Side-chain replacements in an antibody Fv against the chloroplast ATP synthase epsilon chain

The target was the chloroplastic ATP synthase epsilon chain from Gunneridae.

Target sequence: MTLHLCVLTPNRIVWDSEVEEIILSTNSGQIGVLRNHAPIATAVDIGILRIRLKGQWSTMALMGGLARIGNNKIIILVNDAEKSSDIDPQEARQTLETAEANSRKAEGKRKRIEADLALRRARTRVEVINFIS

Starting Fv, with heavy (HC) and light (LC) chains each numbered sequentially: VH: EVQLVQSGAEVKKPGASVKVSCKASGYTFTENVIHWVRQAPGQGLEWIGYIFPVFNTATYRRKFQGRVTMTADTSTSTVYMELSSLRSEDTAVYYCARLIITVDYFLLDYWGQGTLVTVSS VL: DVQVTQSPSSLSASVGDRVTITCRSSQSLYHSYLGNLLSWYLHKPGKAPQLLIYEASNRFSGVPDRFSGSGSGTDFTLTISSLQPEDFATYYCQQGLYAPITFGQGTKVEIK

The two are predicted to dock like this:
Amino acid sequence: MTLHLCVLTPNRIVWDSEVEEIILSTNSGQIGVLRNHAPIATAVDIGILRIRLKGQWSTMALMGGLARIGNNKIIILVNDAEKSSDIDPQEARQTLETAEANSRKAEGKRKRIEADLALRRARTRVEVINFIS
Amino acid sequence: EVQLVQSGAEVKKPGASVKVSCKASGYTFTENVIHWVRQAPGQGLEWIGYIFPVFNTATYRRKFQGRVTMTADTSTSTVYMELSSLRSEDTAVYYCARLIITVDYFLLDYWGQGTLVTVSS
Amino acid sequence: DVQVTQSPSSLSASVGDRVTITCRSSQSLYHSYLGNLLSWYLHKPGKAPQLLIYEASNRFSGVPDRFSGSGSGTDFTLTISSLQPEDFATYYCQQGLYAPITFGQGTKVEIK
């Protein structure tokens, strides 16, 4: 009857509660999930997860992963995740500056891929702390 | 059927590196996570870290941070674990294991056969 | 780190014996949604570890009825109701709720 959200890394739980709704960024776009949603198995891109609980929205940075939805259960397994409340704003902005600098001077295919990934992660962390809900 | 087939035994000197492979078959490689675990002689199982093959990104236990690198090659459905600056206490059998996630369960269901790495001085 | 401690460290038994192994966790492994995140494995030298029990009490596919798991929170038990020749091995519990995942030290079941 109620919708239950678990956000996990392979070895820890980041979020565990009943929720009213989530908005999840997938490889094919954003999806909204309410109770009685049809089953989904999908990759989850680096981006923001929005969670509605008790009429209020919370945000979380997801660093990519997998989602399984069905039977009013949402399991999201991610490489890493950070709630907005757990992100140090100064550190996040500094990390973004570093990632931008590294992206501008990355040479070679491997270095450019690594720099782009770090930049996307850093942008998402800053976006989460600036999000107005 | 699900199989994880690992590379053969290795003998290394202290200070060297070793790279162990784990080839997966029988499932969608990019939709699951691979863990690495080791067992030293006379010891229990010790977790090393995990990799998301779809993103070629990994997380390592702090003890191994800086010495271990995990990578994935989706074109061959193969995961690699490289351990550097080897010490005699790194002598162990190294296992890869698949983490499966469904809405009903979360577990390490299939393991590779193990790769013995011997570090002798 | 969350520690899981098995008892006994080893035991000797005969075919047909009932065997009980316990696992105690330093923190509760109960999750309101996923249940008790405690698994049991069988391991023989030179072979891959084999999953026996997940979520404290569920037998994995293909695992014989003689294996059963029980317990919740911090205290868990693996029971082999009638030991068979292929069951002489080392058994491990594993907690999967807290980082890093950790294994018990193992229980070696030997032929008497």

All structures described here were generated by computer, and the effects on binding were predicted from them rather than measured.

Step 1. HC V33Y was predicted to diminish binding greatly, and the starting design was kept. The valine, in CDR-H1, had only grazed target L77. With tyrosine there, the antibody could not be placed reliably on the target, so its new contacts are unknown. One possibility is that the large ring did not fit the space occupied by a small branched side chain.

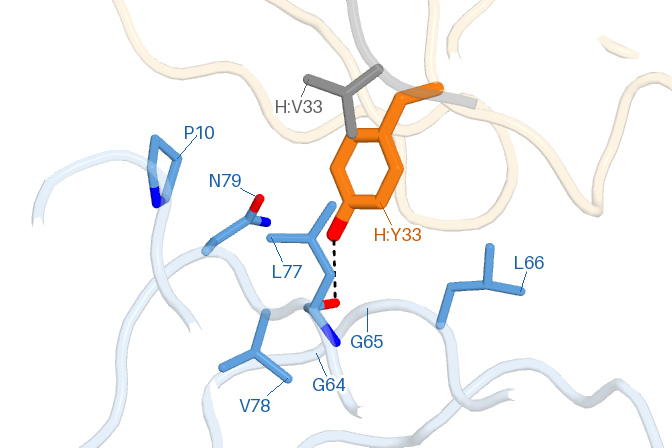
HC V33Y, with the old side chain in gray, the new one in orange, and target residues including L66, L77 and N79 in blue. Here and below, any dashes link polar atoms that lie close in one sampled model; the discussion ignores those that don't recur across predictions.

Step 2. With HC F55Y + HC I101L the modelled interaction got stronger, and both replacements were carried forward. In CDR-H2, the phenylalanine had rested against target V44, G64 and G65; tyrosine lay against A43, V44, D45 and G64 and, having a hydroxyl, hydrogen-bonded to the V44 and D45 backbone. In CDR-H3, leucine kept the isoleucine's packing against target R68 and I75, lost L77 and added a backbone hydrogen bond to R68. Either change could have supplied the gain.

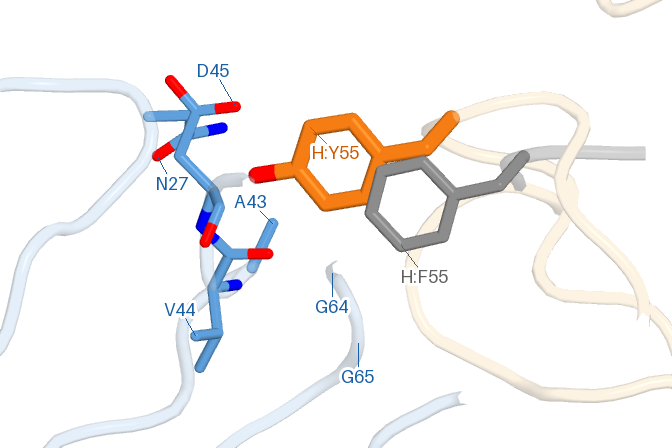
HC F55Y beside target A43, V44, D45, G64 and G65.

Step 3. The predicted effect of HC L99D + LC Y98H was strongly negative relative to the best design so far, and the pair was dropped. HC L99 had lightly touched target L77, while LC Y98 had no consistent partner. The variant gave no trustworthy binding arrangement. Burying a carboxylate in a leucine's nonpolar surroundings is usually costly, which makes the aspartate the likelier cause, though it was not tested alone.

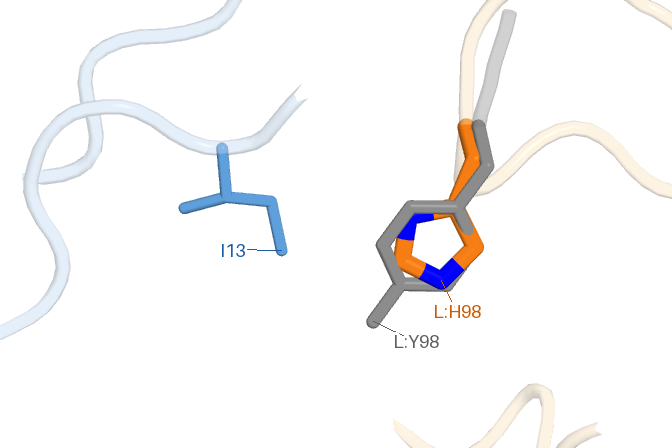
LC Y98H near target I13, with the variant superimposed on the earlier design's pose.

Step 4. HC N56D + HC V103L left predicted binding about the same and was not adopted. Neither asparagine nor aspartate at HC 56 engaged the target steadily. At HC 103, leucine covered target R68, I69 and G70 as valine had and also reached K73, while HC F106 gained contact with target L77. The added packing brought no evident benefit.

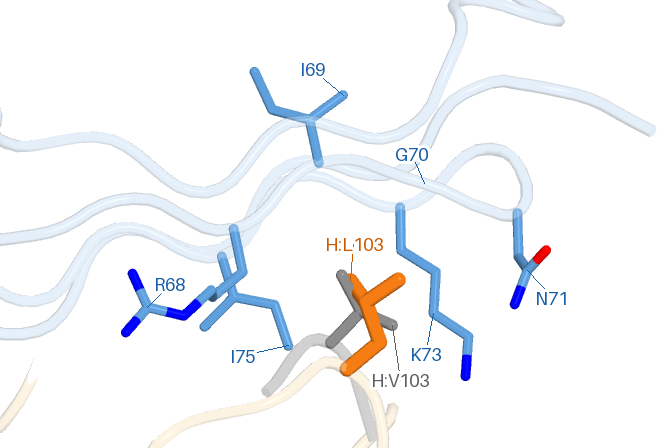
HC V103L with target R68, I69, G70 and K73.

Step 5. For HC T102Q + LC L97M the predicted effect was neutral, so the best design so far stood. Glutamine, like threonine, only brushed target R68 and I75. In CDR-L3, leucine had packed against target I13, and the more flexible methionine met it only lightly. Both positions appeared to have some latitude.

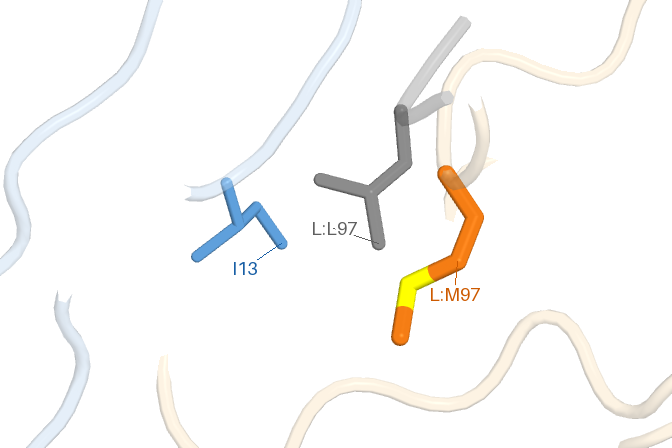
LC L97M near target I13, with the old binder superimposed on the new pose.

Step 6. HC F106L + LC H31T was predicted to boost binding greatly, and the variant became the best design so far. The phenylalanine had pressed against target L8, whereas leucine just skimmed L8 and L77. In CDR-L1, threonine kept the histidine's contact with target I13 but gave up its packing and hydrogen bond with D16. The neighbouring LC S32 and LC Y33 each gained a backbone hydrogen bond to that aspartate. Smaller side chains may have let the loops settle more favorably, but the share of each replacement was unresolved.

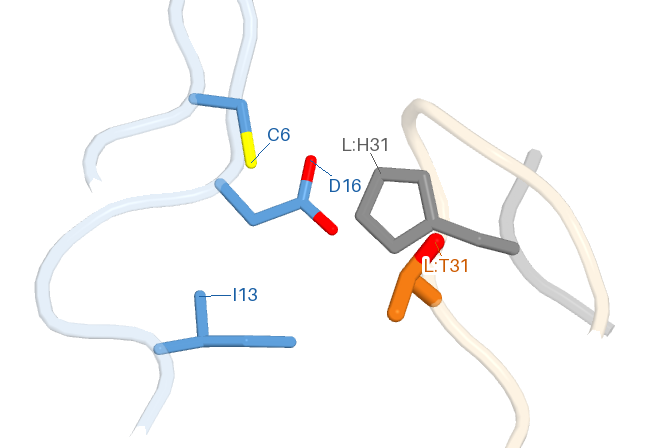
LC H31T among target C6, I13 and D16.

Step 7. After HC E31D + LC A99L the modelled interaction was essentially unchanged, and neither replacement was retained. HC 31 kept its backbone hydrogen bond to target R68. LC 99 still lay against target P10 and bonded to it main chain to main chain, although HC T59 lost contact with that proline. Reliance on backbone bonds may explain why different side chains were tolerated.

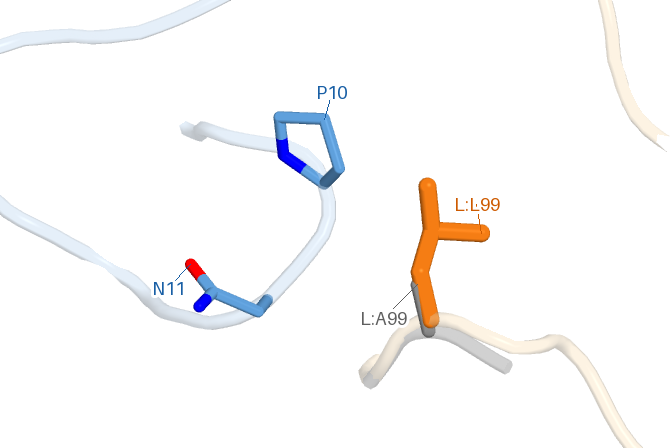
LC A99L next to target P10 and N11.

Step 8. HC V103Y + HC D104W made the modelled interaction much weaker and was discarded. Tyrosine kept the valine's contacts with target R68, I69, G70 and K73 and added N71. The aspartate, however, had formed a salt bridge with target K73, and tryptophan offered only a glancing touch on N71. HC T59 also left target P10. Loss of the charge pair was a plausible cause, as was crowding from two large rings in CDR-H3.

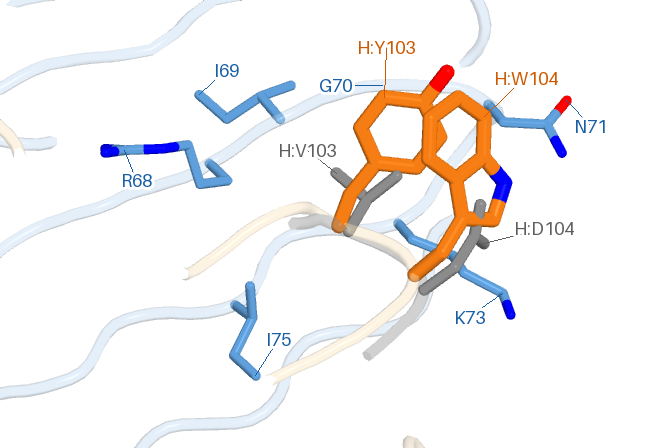
HC V103Y + HC D104W with target R68, I69, G70, N71 and K73.

Step 9. HC N32L + HC L106F had a negative predicted effect and was set aside. HC 32 remained in marginal contact with target L66. The restored phenylalanine packed against target L8, P10 and L77, but contacts shifted elsewhere: HC Y55 lost its packing on target A43 and V44, and the backbone bond of LC A99 moved from target P10 to N11. New contacts from HC L101 to target L77 and LC S32 to target H4 did not compensate. Together with step 6, this suggested that a ring at HC 106 disturbed the wider fit, though neither step isolated it.

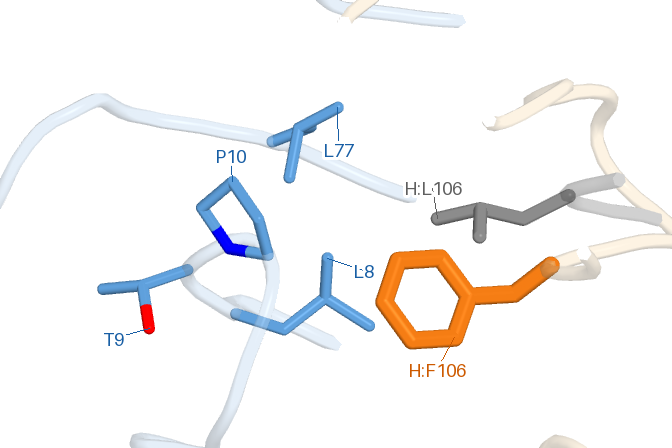
HC L106F facing target L8, T9, P10 and L77.

Step 10. Predicted binding held steady with HC F52I + LC Y98I, which was not taken forward. The phenylalanine had spanned target G65, L66, L77, V78 and N79; isoleucine made only faint contact with G65, L66 and N79. At LC 98, packing moved from target R12 to N11. The contacts did not explain why giving up so broad a patch cost so little.

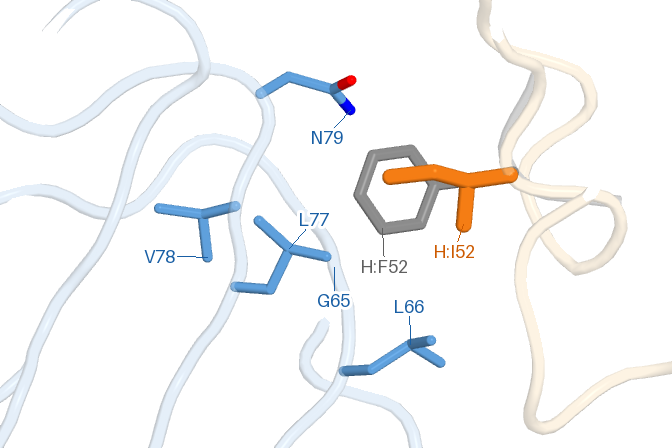
HC F52I over target G65, L66, L77, V78 and N79.

Step 11. HC L106I + LC Y98D was predicted neither to boost nor to diminish binding, leaving the best design so far in place. Isoleucine packed against target L77, which leucine had merely grazed. Aspartate exchanged the tyrosine's packing on target R12 for light contact with P10, N11 and R12, without forming a salt bridge. Elsewhere, contact with target L5 was gained, while HC Y55 lost target A43 and LC L97 lost target I13. Either aliphatic isomer seemed acceptable at HC 106.

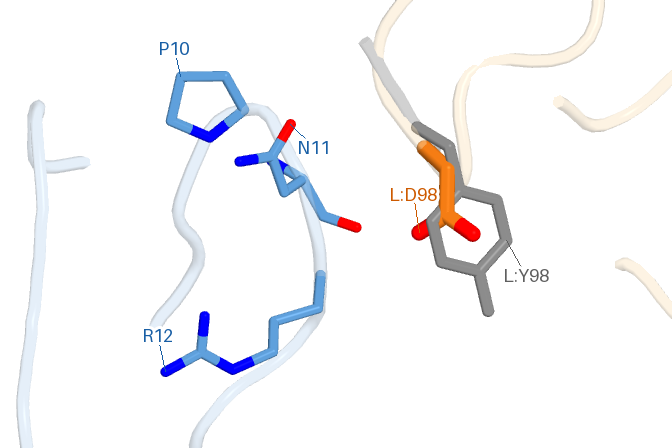
LC Y98D alongside target P10, N11 and R12.

Step 12. The modelled interaction got weaker with LC Y33A + LC A99I, and the pair was rejected. The tyrosine had stretched across target H4, C6, K73, I74 and I75, with a backbone hydrogen bond to D16. Alanine packed only against C6 and made a backbone bond to K73 instead. LC S32 gained hydrogen bonds to target H4 and D16, while the heavy chain lost some packing on target P10 and L66. Since isoleucine preserved the LC 99 contacts with target P10, the missing ring was the more probable cause.

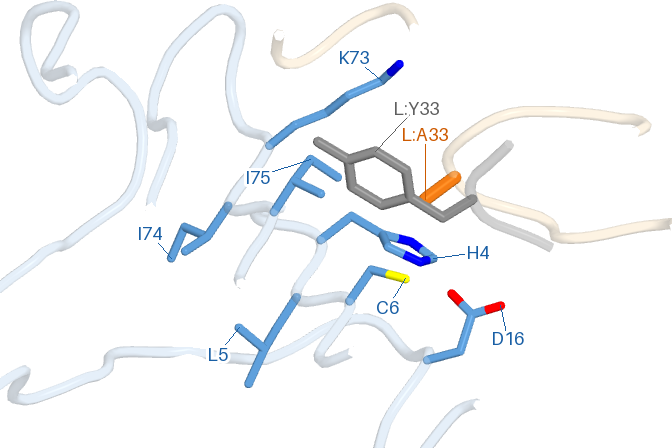
LC Y33A with target H4, C6, D16, K73, I74 and I75.

Step 13. HC Y55F, a return to the starting residue, had no appreciable predicted effect, and tyrosine stayed. Phenylalanine still covered target G64 and G65 but lost the packing on A43 and V44 and the hydrogen bonds to the V44 and D45 backbone. Such bonds can yield little net gain when they merely replace bonds to water. This pointed toward HC I101L as the main contributor in step 2, although the surrounding design had since changed.

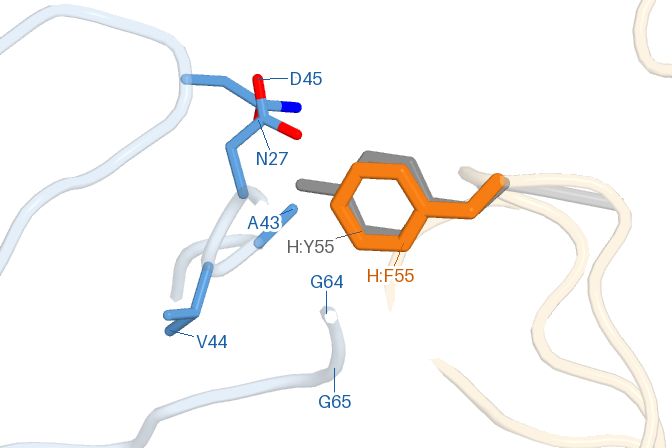
HC Y55F near target A43, V44, D45, G64 and G65.

Step 14. LC S32L + LC Y33H was predicted to diminish binding and was not kept. LC 32 retained its backbone hydrogen bond to target D16. Histidine still met target H4, C6, K73 and I75 but lacked the tyrosine's contact with I74 and its backbone bond to D16. A smaller, more polar ring may have suited this strand surface less well, though a cost from the leucine could not be excluded.

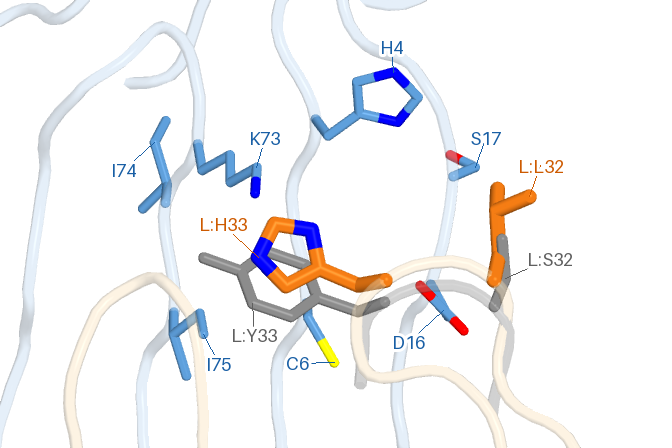
LC S32L + LC Y33H beside target H4, C6, D16, K73 and I75.

Step 15. For HC F52V alone, the predicted effect was negative, so phenylalanine remained. Of the ring's contacts with target G65, L66, L77, V78 and N79, valine retained just a slight touch on N79. New packing of HC Y55 against target D45 did not make up the difference. Given the tolerance of isoleucine in step 10, the position seemed to need sufficient nonpolar bulk more than aromaticity itself.

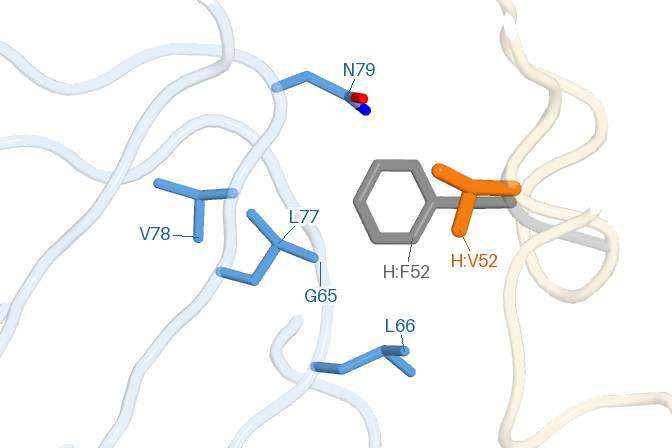
HC F52V with target G65, L66, L77, V78 and N79.

Step 16. LC I101F made the modelled interaction stronger and was carried forward. The CDR-L3 isoleucine had made no lasting contact with the target, and phenylalanine only just reached target P10. Meanwhile, HC Y55 gained packing on target D45 and LC Y98 on target N11, and LC T31 lost target I13. So little direct contact hardly explained the gain; the ring may have acted indirectly by supporting the surrounding loops.

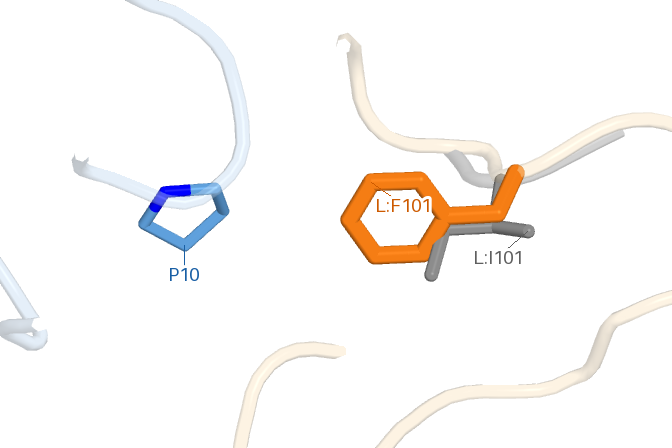
LC I101F and target P10.

Step 17. With HC T59V + LC Y33L, predicted binding stayed about level, and the pair was not adopted. Valine lay against target P10 as the similarly shaped threonine had. Leucine kept the tyrosine's packing on target H4, C6, K73 and I75 and its backbone bond to D16, losing only I74. HC L101 gained target L77, while HC Y50 lost target P10. A sizeable hydrophobic side chain thus appeared sufficient at LC 33.

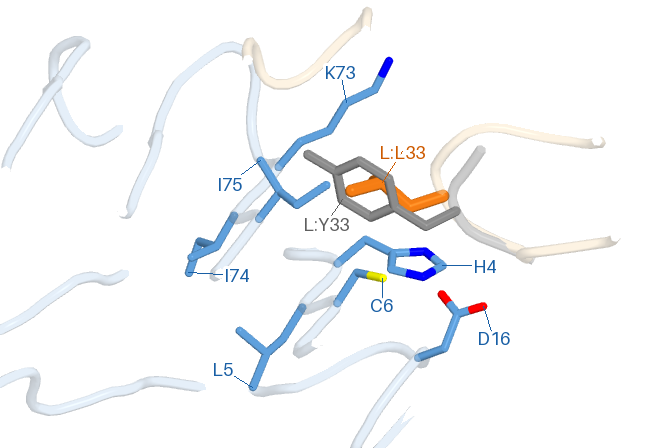
LC Y33L among target H4, C6, D16, K73 and I75.

The best design overall came from step 16. It carried HC F55Y + HC I101L + HC F106L + LC H31T + LC I101F, had a confidently modelled interface, and was predicted to bind far more strongly than the start.

Its sequence: VH: EVQLVQSGAEVKKPGASVKVSCKASGYTFTENVIHWVRQAPGQGLEWIGYIFPVYNTATYRRKFQGRVTMTADTSTSTVYMELSSLRSEDTAVYYCARLILTVDYLLLDYWGQGTLVTVSS VL: DVQVTQSPSSLSASVGDRVTITCRSSQSLYTSYLGNLLSWYLHKPGKAPQLLIYEASNRFSGVPDRFSGSGSGTDFTLTISSLQPEDFATYYCQQGLYAPFTFGQGTKVEIK

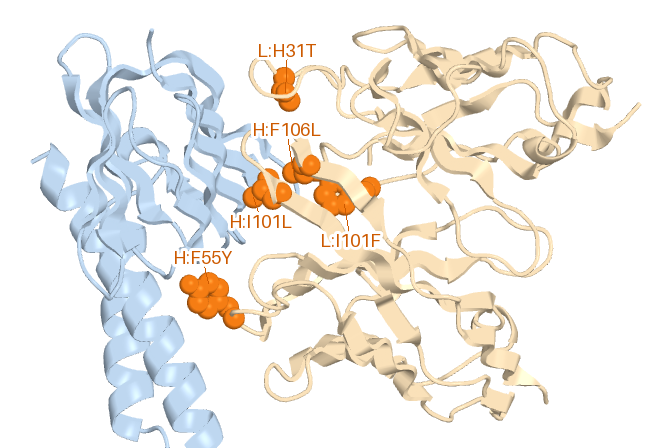
The whole final complex, with the target in pale blue, the binder in pale orange and the side chains that differ from the start as orange spheres.

For this target, the predictions favored nonpolar cover over the strands, secured by a few polar contacts. The main packing positions were HC 52, with phenylalanine or possibly isoleucine near target L66 and N79; LC 33, with tyrosine or leucine across target H4, C6, K73 and I75; and HC 101, with leucine against target R68 and I75. Valine or leucine served at HC 103, and either tyrosine or phenylalanine at HC 55. The favored polar features were an aspartate at HC 104 paired with target K73, and backbone hydrogen bonds to target R68, D16 and P10. Around these, the best-ranked design had an aliphatic residue at HC 106, threonine at LC 31 and phenylalanine at LC 101.

The predictions argued directly against tyrosine at HC 33 and valine at HC 52. Less certainly, because the replacements came in pairs, they disfavored aspartate at HC 99, large rings at HC 103 and HC 104 together, phenylalanine at HC 106, and alanine or histidine at LC 33. Side chains suited to the available space appeared to matter more for predicted binding than extra contact alone.